# Editing a nanobody against a Streptomyces SsgA family regulator

The target was an SsgA family sporulation/cell division regulator from Streptomyces.

Target sequence: MRSLSLTIHTIPEPKIRVPLKAEFHYAVADPLTVLVELRASPSDVVSWVISRDLLFDGTTEPSGLGDVRLWPSGSGTRRVMYMKLEAHGTSCLLEMDPEPLEKWLLETFALVHPGTELCDVDWHAVTAGLMSD

Starting nanobody, numbered sequentially along the chain: QVQLVESGGGLVRTGGSLRLSCAASGSISNLDLVKWYRQAPGLQREWIATIRSEGRVVYASSVEGRFTGSRENEETVYLYLNNLEPEDTAVYYCEVYLYDSRESYWGQGTQVTVSS

Here is the predicted structure of the unmutated complex.
Amino acid sequence: MRSLSLTIHTIPEPKIRVPLKAEFHYAVADPLTVLVELRASPSDVVSWVISRDLLFDGTTEPSGLGDVRLWPSGSGTRRVMYMKLEAHGTSCLLEMDPEPLEKWLLETFALVHPGTELCDVDWHAVTAGLMSD
Amino acid sequence: QVQLVESGGGLVRTGGSLRLSCAASGSISNLDLVKWYRQAPGLQREWIATIRSEGRVVYASSVEGRFTGSRENEETVYLYLNNLEPEDTAVYYCEVYLYDSRESYWGQGTQVTVSS
């Protein structure tokens, strides 16, 4: 498992930025996704499972599916990435530096190459199991 | 030593088309992650497309619908430039990131000039 820890910001209102700790976890056993833990306090953690592809695309262009939206903003040293997460009628806007995340995601591409995430799945065994139900 | 070669640039009239290629040379055997950039004189280098090893392509909004990226094979990718406008005039570069070595390489660039 490979992990990244960042201090990021939640933006509850315009002009207000509140720091929180984000941890990103990638495991070869779950090659399509990243576990994102958002820590508001030592005991208060919210977890999201987000597509590795969505996160990577969001570092350079608007990306998203369903309850997760990502988009870059700004340029040069002022470049940021926004992440909007929606659940049960509420939403959270996060602001982070895309560069450490992009670099970390590229490291995960060495562990499991994009496009090969399901190559080790035995599709015959999976198919047989489904049909024998 | 040159490890990555762009080609296919040239002079074309507004509305014309070109096909750019990015090809491995030297010790590079695979084009894992390919990004296309362009740079007009006096401007910052602009990202325009990313072509992933599995063939997925993501475009900048400035070129979406007009440019098409494709992977010919592990050693060659193309960028098709359609409906070209004078503001597309730039030197076009490909950058390759290799997943296993975690190294990037840049080509020398190919000039695209669009006349009105």

All structures and binding outcomes here were predicted by computation, and none was measured.

## Mutant 1: R52K/Y99R

R52K/Y99R was predicted to bind far less strongly than the starting design. In the binder's CDR2, Arg52 had formed a salt bridge with target Asp53 and rested against target Pro114. In CDR3, Tyr99 had covered target Phe109, His113 and Pro114. The mutant had no reliable pose, but putting a charge on that largely nonpolar patch was a plausible cost. Neither edit was kept.

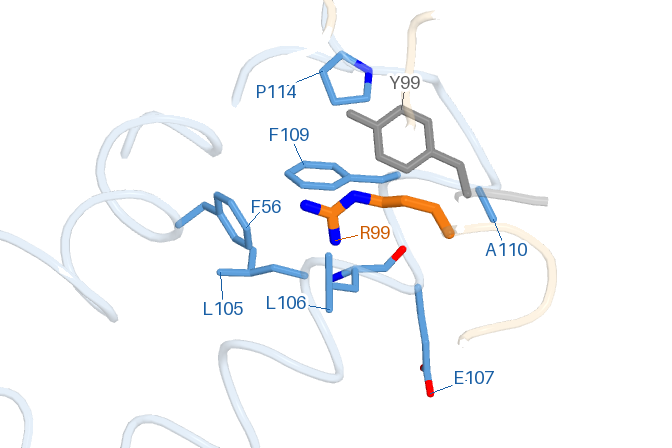
Y99R laid onto the earlier pose near target Phe109, Ala110 and Pro114, with the old side chain gray, the new one orange and target residues blue. Dashes in these pictures mark polar contacts in a single prediction; the description keeps to bonds found in a majority of the models.

## Mutant 2: V58S/Y59K

V58S/Y59K strengthened predicted binding. The binder's Val58, in CDR2, had only leaned on target Glu61, whereas Ser58 hydrogen-bonded to it, and a hydroxyl suits a carboxylate better than methyl groups do. Binder position 59 merely grazed that glutamate as either Tyr or Lys, while binder Arg52 picked up contact with target Phe56. This pair became the working design.

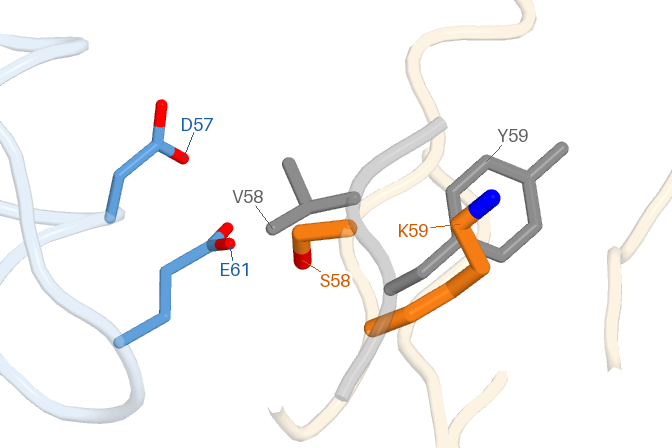
V58S/Y59K beside target Asp57 and Glu61.

## Mutant 3: S58V/D100E

According to the model, S58V/D100E impaired recognition of the target, so the working design stood. In CDR3, binder Glu100 kept the hydrogen bond that Asp100 had made to target His113. Restoring binder Val58 traded the bond to target Glu61 for simple packing, although the backbone of binder Ser61 now bonded to that glutamate. This supported serine at 58 without isolating its effect.

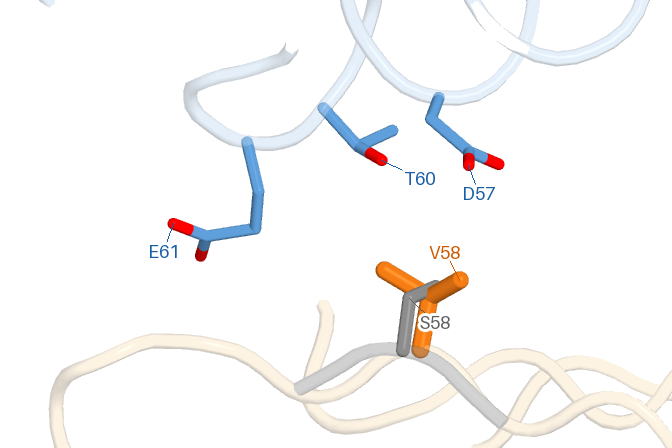
S58V near target Asp57, Thr60 and Glu61.

## Mutant 4: N30S/L33I

N30S/L33I was a predicted gain for binding and became the working design. Both edits lay in the binder's CDR1, where position 30 had no lasting target contact before or after. Leu33 had sat against target Phe56, while the beta-branched Ile33 met target Leu106, another hydrophobic partner.

Binder Tyr99 shifted from target Pro114 to Ala110, and binder Arg56 registered a salt bridge with target Asp53. Meanwhile, binder Arg52 left target Phe56 and binder Asp100 lost its bond to target His113. These mixed changes offered no single explanation.

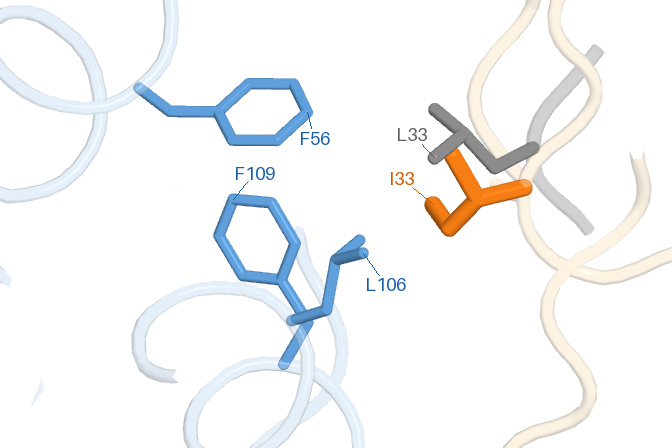
L33I among target Phe56, Leu106 and Phe109.

## Mutant 5: Y97M/R102D

For Y97M/R102D, the computed change in binding was a large decrease, and both CDR3 edits were dropped. Binder Tyr97 had touched target Leu106, and Met97 reached target Phe56 and Glu102 as well. Binder Asp102 removed the like-charge pairing of Arg102 with target Arg2, but only brushed target Lys103. Binder Ile33 moved from target Leu106 to Phe56 and Phe109. The contacts did not explain the loss, though a flexible methionine may have been a poor substitute for a rigid ring.

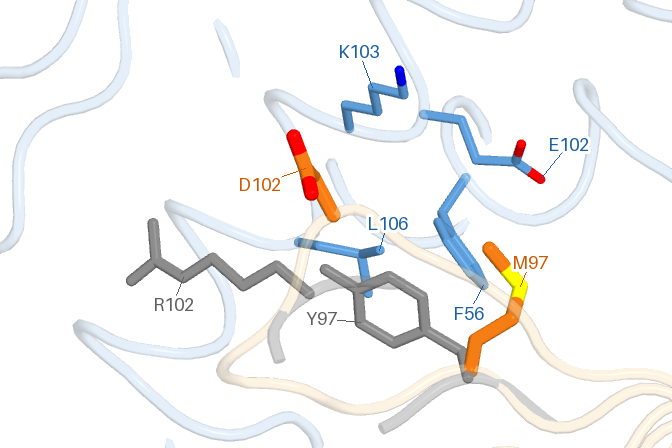
Y97M/R102D near target Phe56, Glu102, Lys103 and Leu106, with the old binder laid onto the new pose.

## Mutant 6: Y99T/R102K

The binder carrying Y99T/R102K fell far short of the working design in predicted binding, and could not be placed with confidence. Its Tyr99 had spanned target Phe109, Ala110 and His113, a surface probably too broad for threonine. Lysine at binder position 102 also retained the positive charge that had sat near target Arg2.

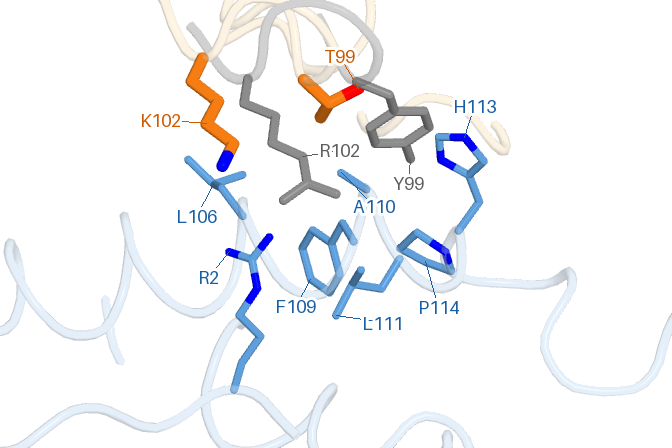
Y99T/R102K with target Arg2, Phe109, Ala110 and His113.

## Mutant 7: T50L/S58K

T50L/S58K was modelled as binding much less strongly than the working design. In the binder's CDR2, Leu50 pressed against target Phe56, which Thr50 had only skimmed. Lys58 gave up serine's hydrogen bond to target Glu61, lying along it and forming a salt bridge with target Asp57. The new contacts looked reasonable, but small polar residues may simply have fitted this spot better.

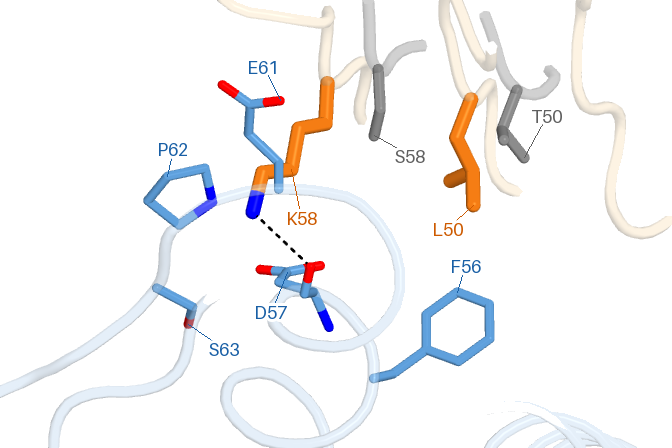
T50L/S58K near target Phe56, Asp57 and Glu61.

## Mutant 8: R52L/Y99A

R52L/Y99A greatly weakened predicted binding and left no dependable pose. Leucine could not reproduce the salt bridge from binder Arg52 to target Asp53, and alanine removed the ring with which binder Tyr99 had covered target Phe109, Ala110 and His113. Either loss could have been responsible.

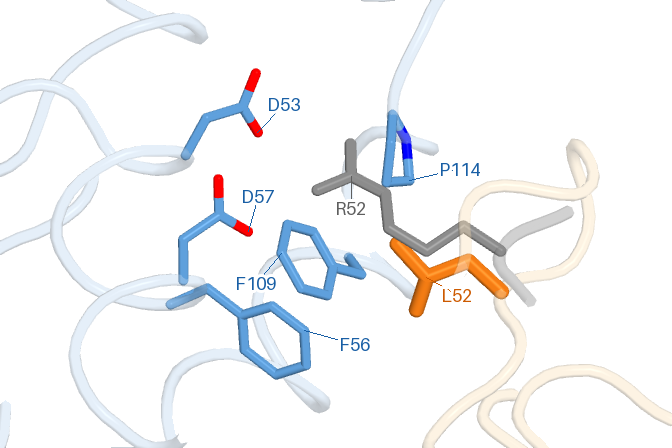
R52L near target Asp53, Phe56, Asp57 and Pro114.

## Mutant 9: Y97T/Y99E

In the model, Y97T/Y99E severely impaired recognition, and no convincing complex emerged. The binder lost two CDR3 rings at once, Tyr97 from target Leu106 and Tyr99 from the patch around target Phe109. A short polar residue and an acid were presumably poor cover for that hydrophobic helix face.

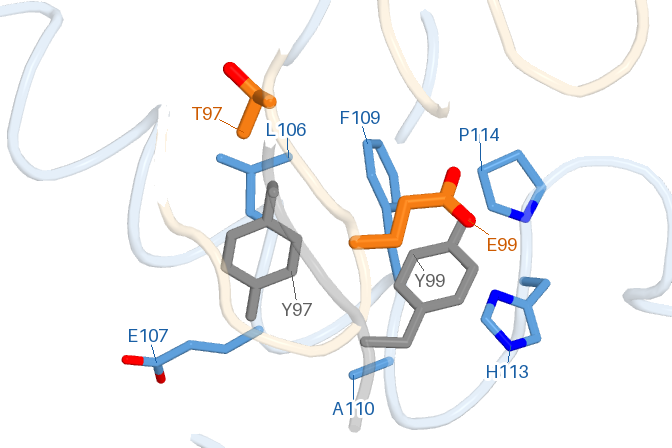
Y97T/Y99E with target Leu106, Phe109, Ala110 and His113.

## Mutant 10: K59Y/R102A

K59Y/R102A was a computed gain and became the working design. Binder Ala102 nestled against target Leu106 and Glu107, where Arg102 had held a positive charge near target Arg2. Relieving that repulsion with a small neutral residue plausibly helped. Binder position 59 returned to tyrosine and went from grazing target Glu61 to no persistent contact.

The pose also moved. Binder Ile33 switched from target Leu106 to Phe56, and binder Lys35 gained contact with target Phe56 and a hydrogen bond to target Thr60. Binder Arg52 left target Asp53 and Pro114, pairing with Asp57 and Glu61 instead.

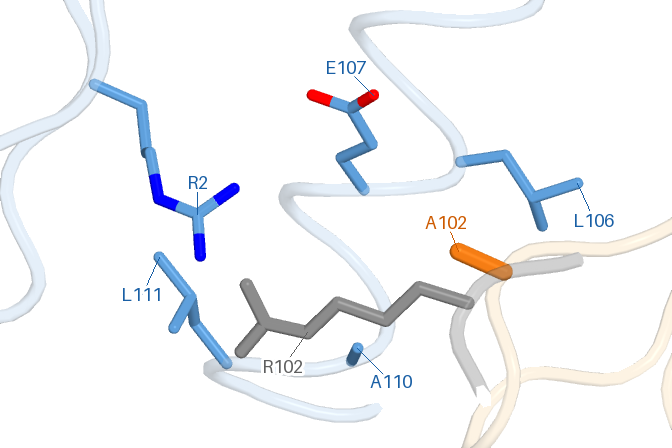
R102A near target Arg2, Leu106 and Glu107.

## Mutant 11: I28S/Y99F

The predicted change in binding for I28S/Y99F was an increase, and both edits were carried forward. Binder position 28, in CDR1, made no sustained target contact with either side chain. Binder Phe99 covered target Phe109, His113 and Pro114, just as Tyr99 had in the working design. Shedding the hydroxyl may have suited this mostly nonpolar patch, but the unchanged contacts could not show which edit helped.

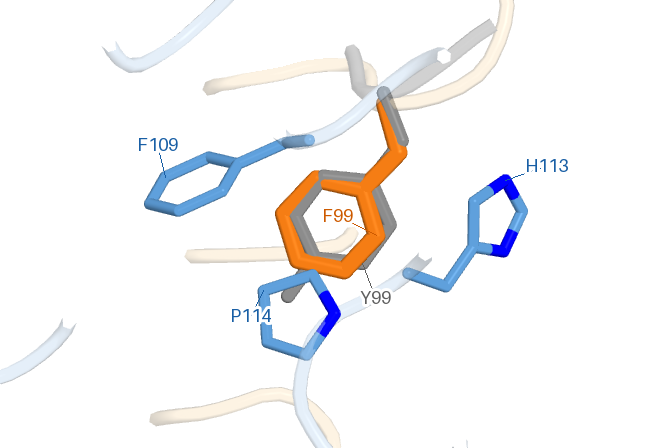
Y99F against target Phe109, His113 and Pro114.

## Mutant 12: R52Y/S104R

With R52Y/S104R, the binder was predicted to perform far worse than the working design. Its Arg52 had bridged target Asp57 and Glu61, whereas Tyr52 made only a hydrogen bond to Asp57. In CDR3, Ser104 had hardly reached target Leu106, and Arg104 formed salt bridges with target Glu99 and Glu102.

Binder Glu95 no longer sat near the like charge of target Glu102, but hydrogen bonds from binder Thr50 to target Glu61 and binder Tyr97 to target Glu102 disappeared. The new charge pairs apparently could not repay the disrupted network.

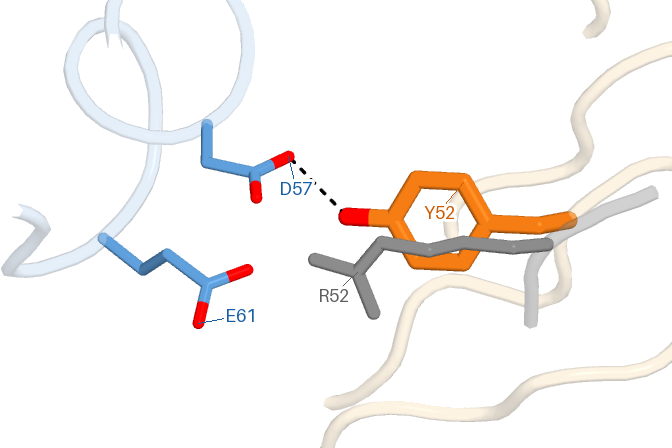
R52Y beside target Asp57 and Glu61.

## Mutant 13: I33T/K35G

I33T/K35G was expected to bind far less strongly than the working design and gave no trustworthy pose. Binder Ile33 and Lys35 had both rested on target Phe56, with the lysine also hydrogen-bonding to target Thr60 and forming a salt bridge with target Glu102. Glycine could supply none of this, and threonine offered less hydrophobic surface than isoleucine.

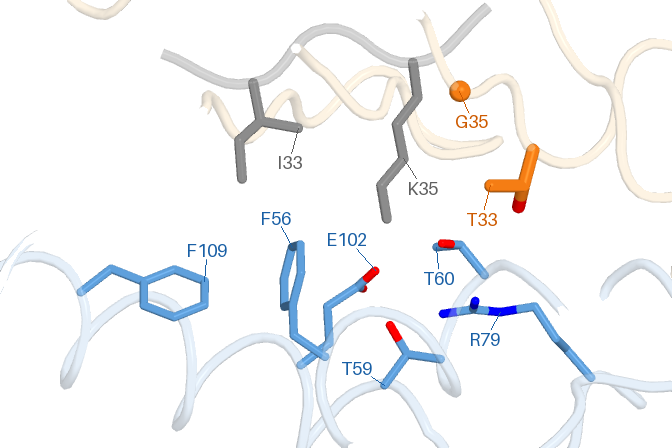
I33T/K35G near target Phe56, Thr60 and Glu102.

## Mutant 14: I33V/R52Y

I33V/R52Y sharply weakened computed binding, and the pose was unresolved. Valine shortened the binder side chain that had met target Phe56, while tyrosine removed the binder's charge between target Asp57 and Glu61. Sharing R52Y with mutant 12 cast suspicion on that edit, though it was never tried alone.

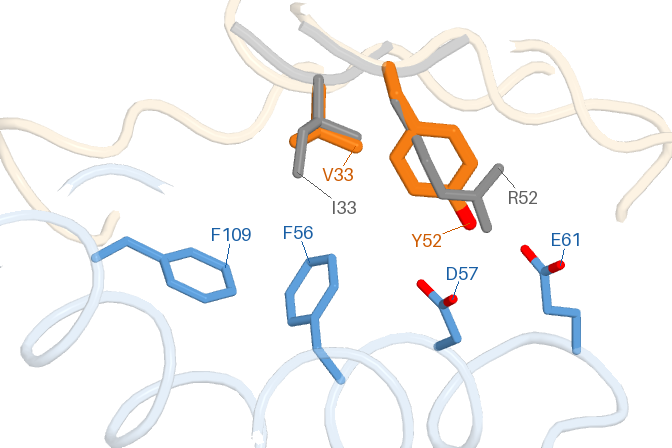
I33V/R52Y laid onto the earlier pose near target Phe56, Asp57 and Glu61.

## Mutant 15: F99Y/S104Y

By the model's estimate, F99Y/S104Y badly impaired recognition. Binder Tyr99 kept the contacts Phe99 had with target Phe109, His113 and Pro114. Binder Tyr104 leaned on target Lys103, where serine had just brushed target Leu106. Because earlier working designs had tolerated Tyr99, bulk at 104 was a reasonable suspect, but the contacts revealed no clear fault.

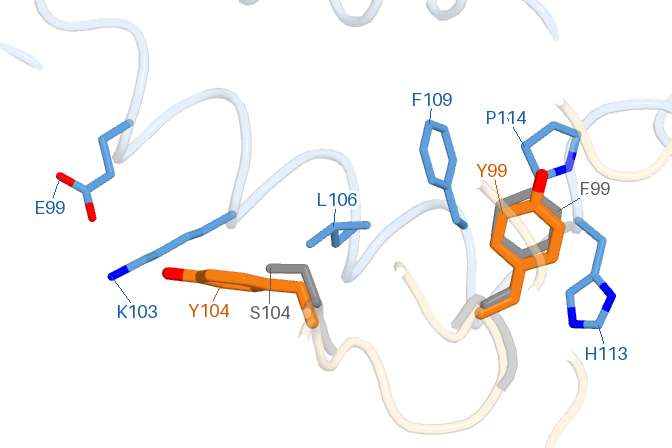
F99Y/S104Y with target Lys103, Phe109, His113 and Pro114.

## Mutant 16: Y97W/D100S

Y97W/D100S was a large predicted loss for binding. Binder Tyr97 had touched target Phe56, Glu102 and Leu106 and hydrogen-bonded to Glu102. Trp97 lost both Phe56 and the bond while reaching target Lys103. Binder Ser100 lacked the bond to target His113 that Asp100 had regained.

Binder Ile33 gained target Phe109 and binder Arg52 gained target Asp53, but binder Lys35, Gln44 and Thr50 lost hydrogen bonds to target Thr60, Ser75 and Glu61, respectively. The larger ring may have nudged the interface out of register.

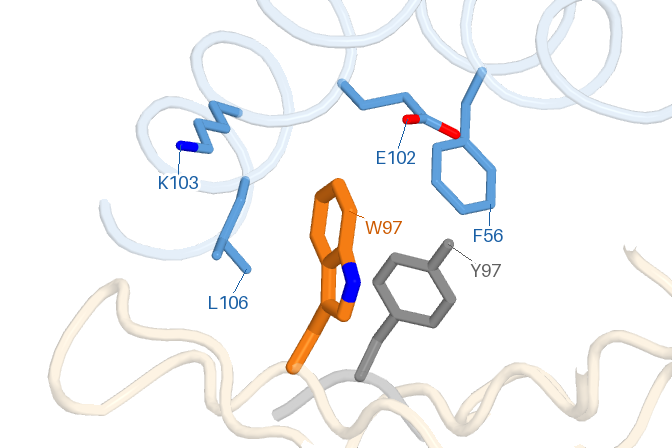
Y97W among target Phe56, Glu102, Lys103 and Leu106.

## Mutant 17: E103L/S104L

For E103L/S104L, the modelled change was a large decrease in binding. Both CDR3 positions of the binder only skimmed target Leu106, before and after, so the leucines added hydrophobic surface without finding a real partner. The contacts left the size of the loss unexplained.

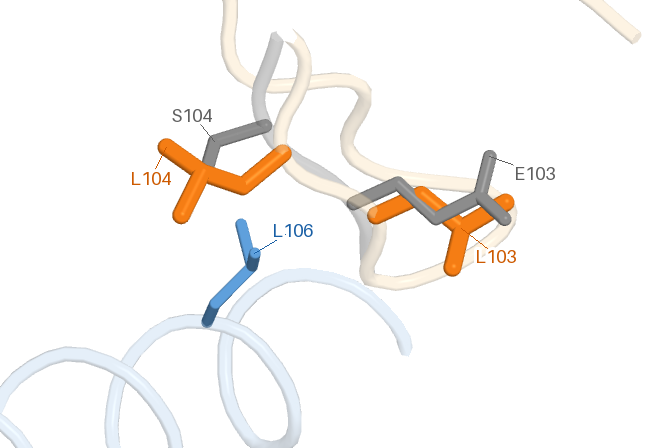
E103L/S104L near target Leu106.

## What this target wants from a binder

Mutant 11 was the best design overall, with a confidently modelled interface and far stronger predicted binding than the start. It carried I28S/N30S/L33I/V58S/Y99F/R102A.

Final sequence: QVQLVESGGGLVRTGGSLRLSCAASGSSSSLDIVKWYRQAPGLQREWIATIRSEGRVSYASSVEGRFTGSRENEETVYLYLNNLEPEDTAVYYCEVYLFDSAESYWGQGTQVTVSS

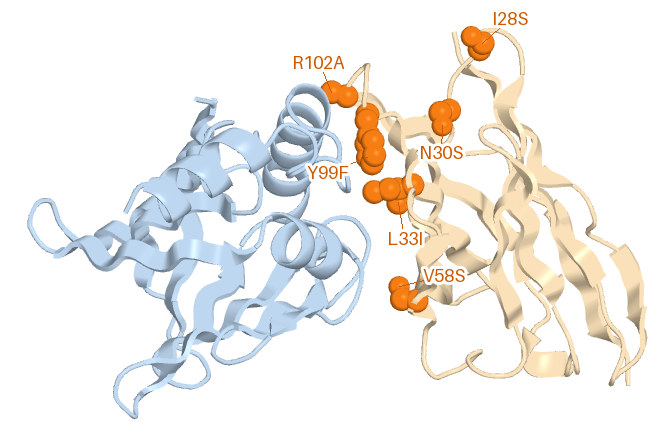
The final complex, with the target pale blue, the binder pale orange and side chains that differ from the start as orange spheres.

The predictions favored hydrophobic cover for the target's helical face: binder Ile33 on target Phe56, binder Tyr97 across target Phe56 and Leu106, and an aromatic ring at binder position 99 over target Phe109, His113 and Pro114. Small, neutral binder Ala102 fitted against target Leu106 and Glu107.

They also favored positive charges and hydrogen-bond donors facing the target's acids. Binder Arg52 and Arg56 paired with target Asp57, while binder Arg52, Thr50 and Ser58 engaged target Glu61, with framework Trp47 alongside. Binder Lys35 and Tyr97 held target Glu102. Further hydrogen bonds ran from binder Lys35, Gln44 and Asp100 to target Thr60, Ser75 and His113, respectively.

On the binder, the predictions argued against replacing Lys35, Arg52 or Tyr97, losing the ring at 99, keeping a charge at 102, or enlarging Ser104. Every edit came paired with another, so these preferences remained inferences, and extra contacts often accompanied weaker predicted binding.